Substitutions in a nanobody against an archaeal Ssb-like OB fold protein

A surface that holds single-stranded DNA typically mixes exposed aromatic rings with polar and charged groups, and a protein binder must accommodate both. The target here is an archaeal single-stranded DNA binding protein with an Ssb-like OB fold, and the binder is a nanobody. All structures and binding changes are computed predictions, not measurements.

Target sequence: MNSSELKPRTAIPEIVLEIVSKAEPRKFATDKGSGKVCSCAGKDEAGEVSLSLWNEQCDQFNEGDVVKITDGWCTEYNGQLQVSTGRNGKIEKV

Starting nanobody: QVQLQESGGGLVQAGGSLRLSCAASGSGVSILVLTWYRQAPGKQREWVATMFQFLPTEYASSVEGRFTLSRDNAKNTVYLQMNSLKPEDTAVYYCNLIQKSGEYWGQGTQVTVSS

Numbering is sequential along each chain rather than following an antibody scheme. Each variant is built on the parent sequence, the best design up to that point.

1. Flagging Ile31Phe in CDR1: predicted binding is probably indistinguishable from that of the parent sequence. Both side chains rest on target Tyr77, and the ring finds no new partner. Ile31 stays.

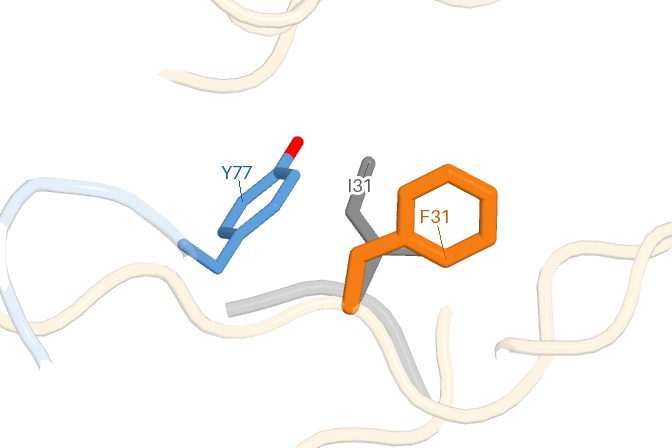
Ile31Phe beside target Tyr77, with the old side chain gray, the new one orange and target residues blue, as in all close-ups. These views use one predicted model apiece and draw its polar contacts as dashes; the text follows the consensus of the predictions, so the two can differ.

2. Lys100Asn in CDR3: likely a better binder than the parent sequence, by prediction. Lysine hydrogen-bonds to target Gln80, whereas asparagine only brushes target Ser39, Ser50, Gln80 and Gln82. A short, neutral amide may suit this uncharged polar patch, though such light contacts hardly explain the gain. Asn100 is carried forward.

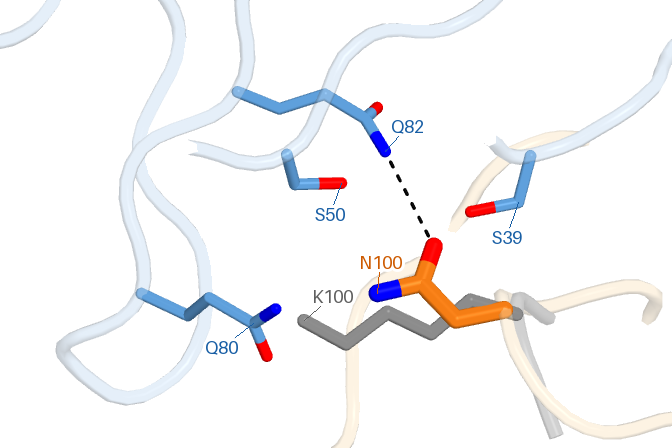
Lys100Asn with target Ser39, Ser50, Gln80 and Gln82.

3. Think of Ile31Phe with Leu55Phe as a large predicted upgrade to binding. Phe31 again lies on target Tyr77. In CDR2, Leu55 only grazes target Trp54 and Arg87, while Phe55 packs against both and against Gly86. Neighboring binder Phe54 gains target Trp73 but lets go of Gly86 and Arg87. Since Ile31Phe alone is neutral, the broad ring at 55 is the likelier cause, although the two may cooperate. Both are kept.

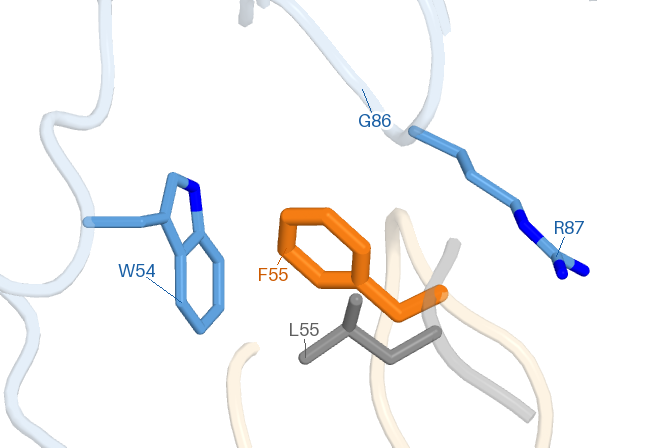
Leu55Phe with target Trp54, Gly86 and Arg87.

4. With Thr50Tyr and Ile98Gln in place, the target is predicted to be engaged far worse than by the parent sequence. No reliable pose emerges. In the parent, Thr50 of CDR2 hydrogen-bonds to the backbone of target Ala29, and Ile98 of CDR3 lies against target Arg26 and Phe28. Added bulk at 50 or polarity at 98 could be responsible, and neither is kept.

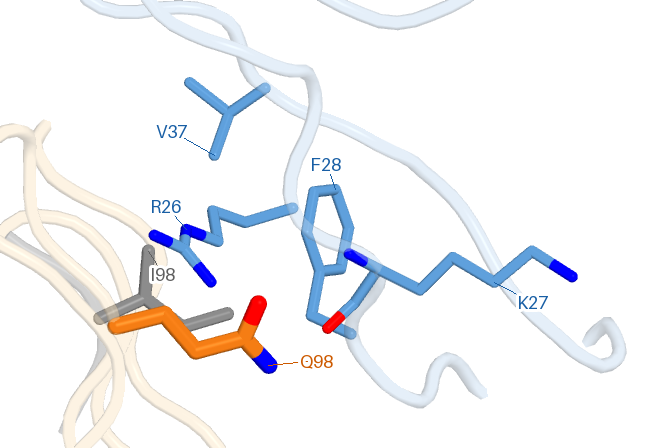
Ile98Gln, laid onto the parent's pose, with target Arg26, Lys27, Phe28 and Val37.

5. Flagging Phe55Arg with Ser101Asp: probably far looser than the parent sequence in the model. The binder's placement becomes uncertain. Arginine would replace the CDR2 ring with a positive charge near target Arg87, while Ser101 of CDR3 has only a glancing contact with target Arg26 to lose. Repulsion is plausible but not isolated, and both are dropped.

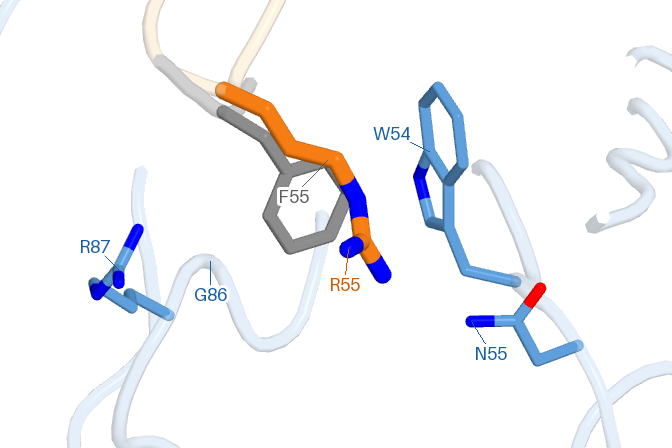
Phe55Arg with target Trp54, Asn55, Gly86 and Arg87.

6. Phe54Tyr in CDR2: likely a far poorer binder than the parent sequence, as modelled. Phenylalanine nestles among target Trp54, Trp73, Thr75, Gln82, Val83 and Ser84. Tyrosine keeps Trp54 and Ser84, reaches Gly86, and forms hydrogen bonds to Ser84 and, through backbone, Arg87, but it loses the other packing partners. The hydroxyl apparently displaces the ring from its seat. Phe54 stays.

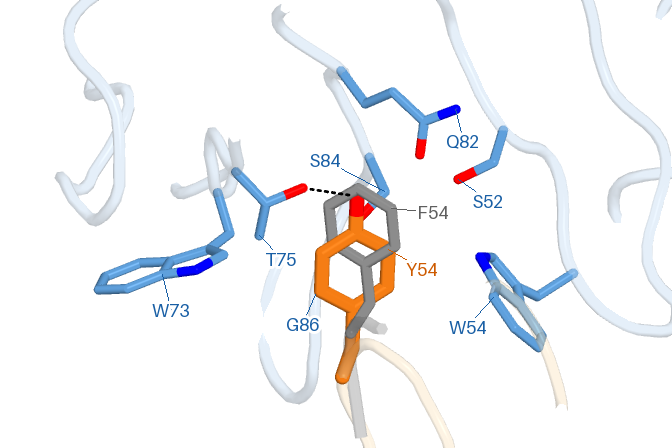
Phe54Tyr with target Trp54, Trp73, Thr75, Gln82, Ser84 and Gly86.

7. Think of Phe54Gly as a large downgrade to predicted binding. The complex no longer has a dependable pose. Glycine offers nothing to set against target Trp54 and Trp73 and may also loosen the loop, which suggests that the ring is an anchor. The parent sequence stands.

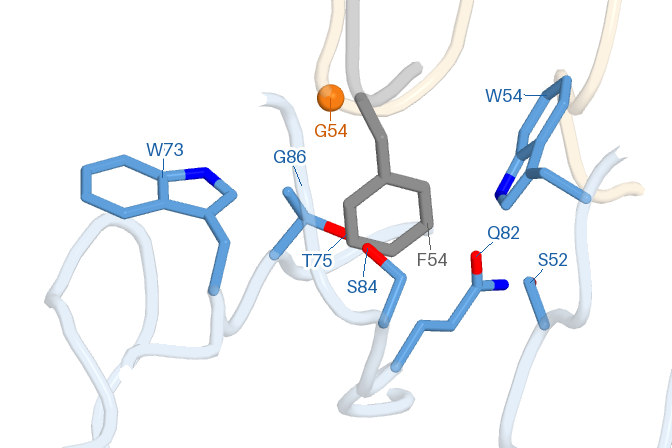
Phe54Gly with target Trp54, Trp73, Thr75 and Ser84.

8. With Gln53Thr and Glu58Val in CDR2, the target is expected to be engaged better than by the parent sequence. Thr53 trades glutamine's hydrogen bonds to target Thr75 and Gln82 for packing on Thr75. Glu58 bonds to the backbone of target Asp31 but sits near its negative charge, whereas Val58 packs on target Thr30 and Asp31. Binder Asn100 also gains a hydrogen bond to target Ser50. Relief of repulsion may help, though neither substitution can be credited alone. Both are carried forward.

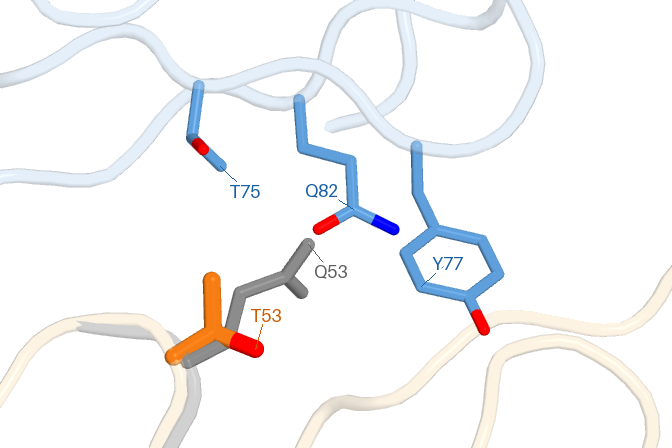
Gln53Thr with target Thr75, Tyr77 and Gln82.

9. Flagging Phe52Trp with Phe55Tyr in CDR2: predicted binding is probably far looser than for the parent sequence. No convincing pose is found. The parent's Phe52 contacts target Phe28 and Trp54, and its Phe55 also leans on that tryptophan. Enlarging either ring may crowd this shared surface. Neither is kept.

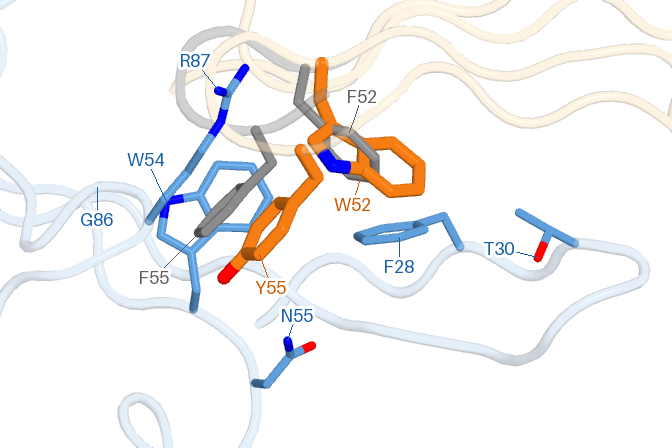
Phe52Trp and Phe55Tyr with target Phe28, Trp54, Gly86 and Arg87.

10. Thr50Leu with Phe52Arg in CDR2: likely a poorer binder than the parent sequence, by prediction. Leu50 packs on target Phe28 and Thr30 but cannot supply threonine's side-chain hydrogen bond to the Ala29 backbone. Arg52 retains contact with target Phe28 and Trp54 while bringing charge to those rings. Either could be the cost, and both are discarded.

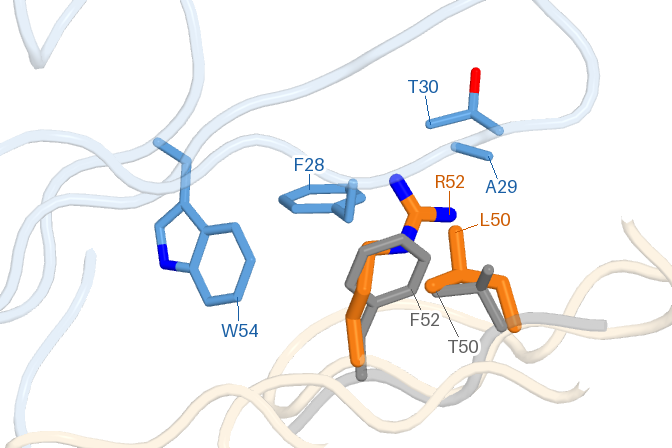
Thr50Leu and Phe52Arg with target Phe28, Ala29, Thr30 and Trp54.

11. Think of Thr57Asn in CDR2 as a large predicted downgrade to binding. Neither residue touches the target consistently, so direct contacts give no explanation. Elsewhere, binder Tyr37, Trp47 and Thr50 all lose target Ala29, while binder Glu64 gains a salt bridge to target Lys32. The branched threonine may help hold the binder's local shape, and it stays.

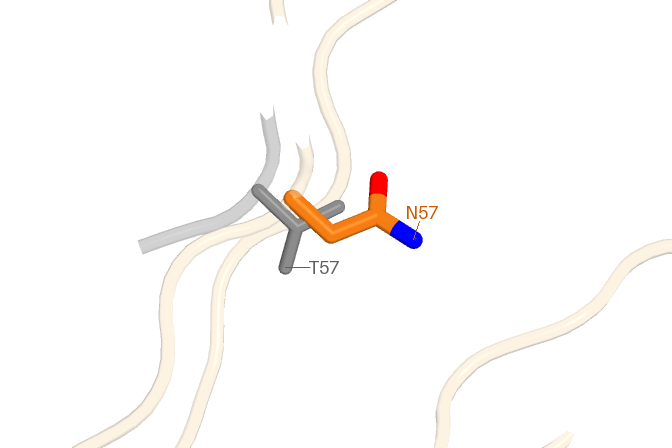
Thr57Asn, with no target residue close enough to be drawn.

12. With Phe54Gln in CDR2, the target is predicted to be engaged far worse than by the parent sequence. Glutamine hydrogen-bonds to target Trp54, Ser84 and the Gly86 backbone, but gives up Trp73, Thr75, Gln82 and Val83. As with tyrosine, new polar bonds seem a poor exchange for a seated ring. Phe54 is retained.

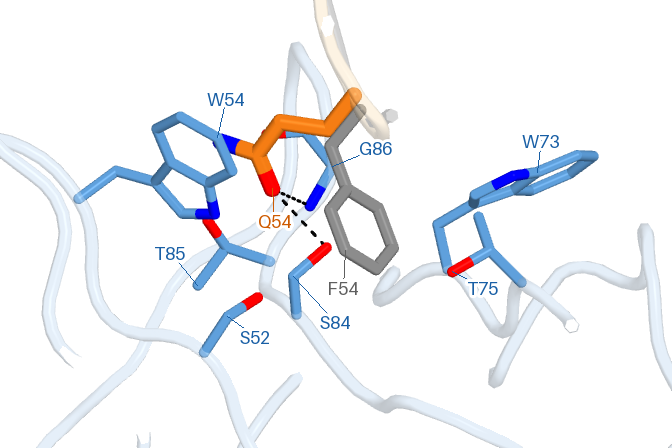
Phe54Gln with target Trp54, Trp73, Thr75, Ser84 and Gly86.

13. Flagging Phe52Pro in CDR2: probably tighter than the parent sequence in the model. Proline keeps target Trp54 and releases Phe28, which binder Thr50 now packs against. Binder Thr53 loses target Thr75, and binder Asn100 its bond to target Ser50. The contacts do not account for the gain, but proline may stiffen the loop that presents Phe54 and Phe55. Pro52 is carried forward.

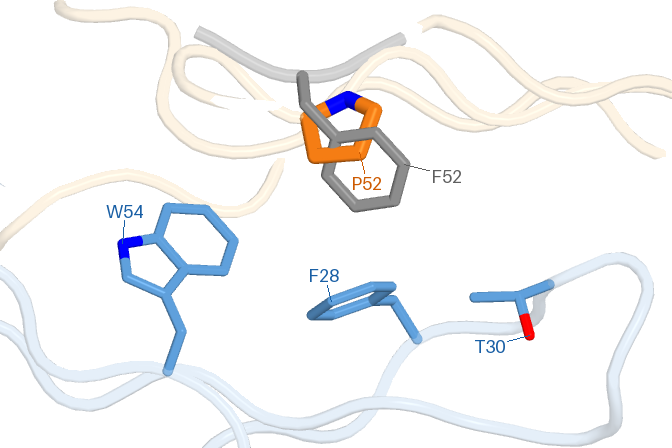
Phe52Pro with target Phe28, Thr30 and Trp54.

14. Phe55Val in CDR2: likely a far poorer binder than the parent sequence, as computed. Where phenylalanine covers target Trp54, Gly86 and Arg87, valine just skims Arg87. Binder Phe54 also slips off target Gln82 and Val83 and onto Gly86. The ring at 55 seems both to provide contact and to keep its neighbor seated, and it stays.

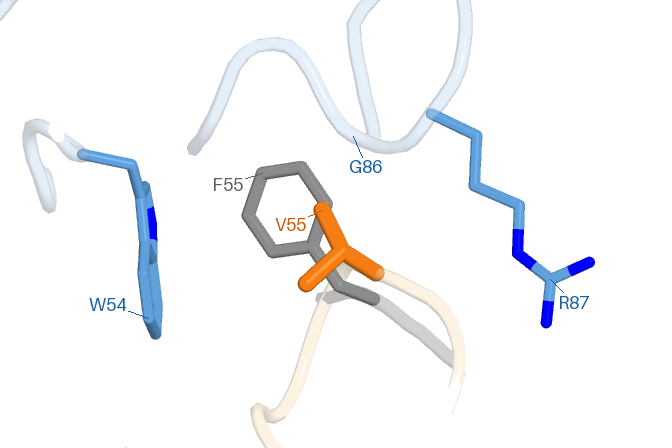
Phe55Val with target Trp54, Gly86 and Arg87.

15. Think of Ile98Trp with Ser101Asp in CDR3 as a large downgrade to expected binding. The binder cannot be placed reliably. Tryptophan may be too big for isoleucine's place against target Arg26 and Phe28. However, Ser101Asp, at a position that barely meets Arg26, also appears in variant 5 and could contribute to both losses. Neither is kept.

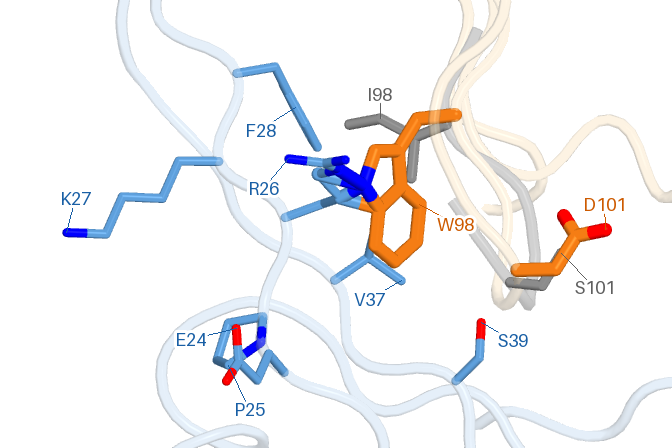
Ile98Trp and Ser101Asp with target Arg26, Lys27, Phe28, Val37 and Ser39.

16. With Ser30Arg and Phe54Tyr in place, the target is predicted to be engaged far worse than by the parent sequence. In CDR1, Arg30 keeps serine's contact with target Tyr77, adds Gln82 and hydrogen-bonds to target Ser50. Tyr54 holds target Trp73 this time and bonds to Thr75, but again loses Gln82 and Val83. Variant 6 makes tyrosine the likelier cause, leaving arginine's own effect unknown. Both are dropped.

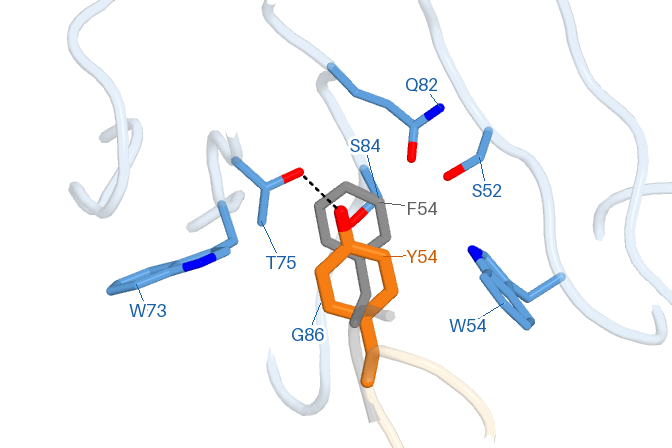
Phe54Tyr with target Trp54, Trp73, Thr75, Gln82, Ser84 and Gly86.

17. Flagging Phe55Ile with Glu103Leu: predicted binding is probably far looser than for the parent sequence. Ile55 in CDR2 has no lasting contact with the target, and binder Phe54 loses target Val83. Leu103 in CDR3 still touches target Arg26 but lacks glutamate's complementary charge. The loss at 55 echoes valine, though either substitution may contribute. Neither is kept.

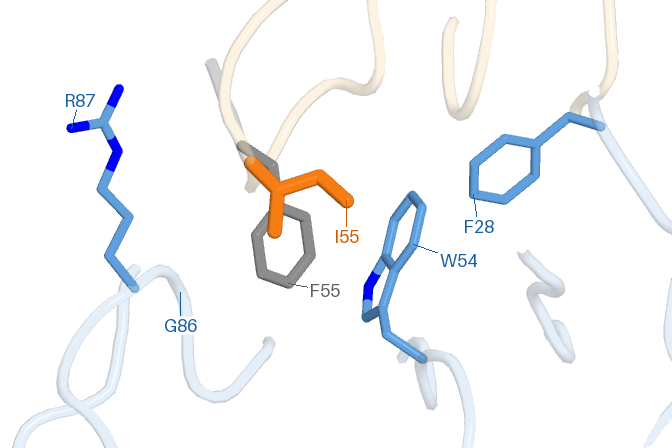
Phe55Ile with target Phe28, Trp54, Gly86 and Arg87.

The best design overall is variant 13, carrying Ile31Phe, Phe52Pro, Gln53Thr, Leu55Phe, Glu58Val and Lys100Asn. Its interface is modelled with confidence, and it is predicted to bind far better than the starting nanobody.

Final sequence: QVQLQESGGGLVQAGGSLRLSCAASGSGVSFLVLTWYRQAPGKQREWVATMPTFFPTVYASSVEGRFTLSRDNAKNTVYLQMNSLKPEDTAVYYCNLIQNSGEYWGQGTQVTVSS

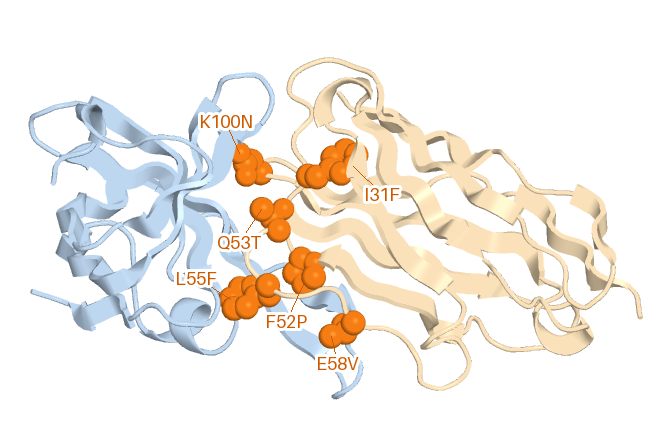
The whole final complex, with the target pale blue, the binder pale orange and side chains that differ from the start as orange spheres.

The predictions favor a CDR2 that sets two plain phenyl rings around target Trp54. Binder Phe54 reaches toward target Trp73 and Val83, and binder Phe55 covers target Gly86 and Arg87. Proline is preferred to phenylalanine at binder position 52, and threonine to asparagine at 57, possibly for reasons of shape.

Around this core, CDR1 rests on target Tyr77, where isoleucine and phenylalanine at binder position 31 serve about equally. The favored design has a small hydrogen-bonding residue at 50 for the target Ala29 backbone, isoleucine at 98 against target Arg26 and Phe28, and a short neutral amide at 100 near target Ser39. It also pairs Thr53 with an uncharged Val58 beside target Asp31. The evidence at 50, 53, 58 and 98 comes only from paired substitutions.

The predictions argue most clearly against removing the ring at binder position 54 or adding polarity there, even for new hydrogen bonds, and against small branched side chains at 55. More tentatively, they disfavor extra bulk at 50, 52 and 98, positive charge at 55, and aspartate at 101.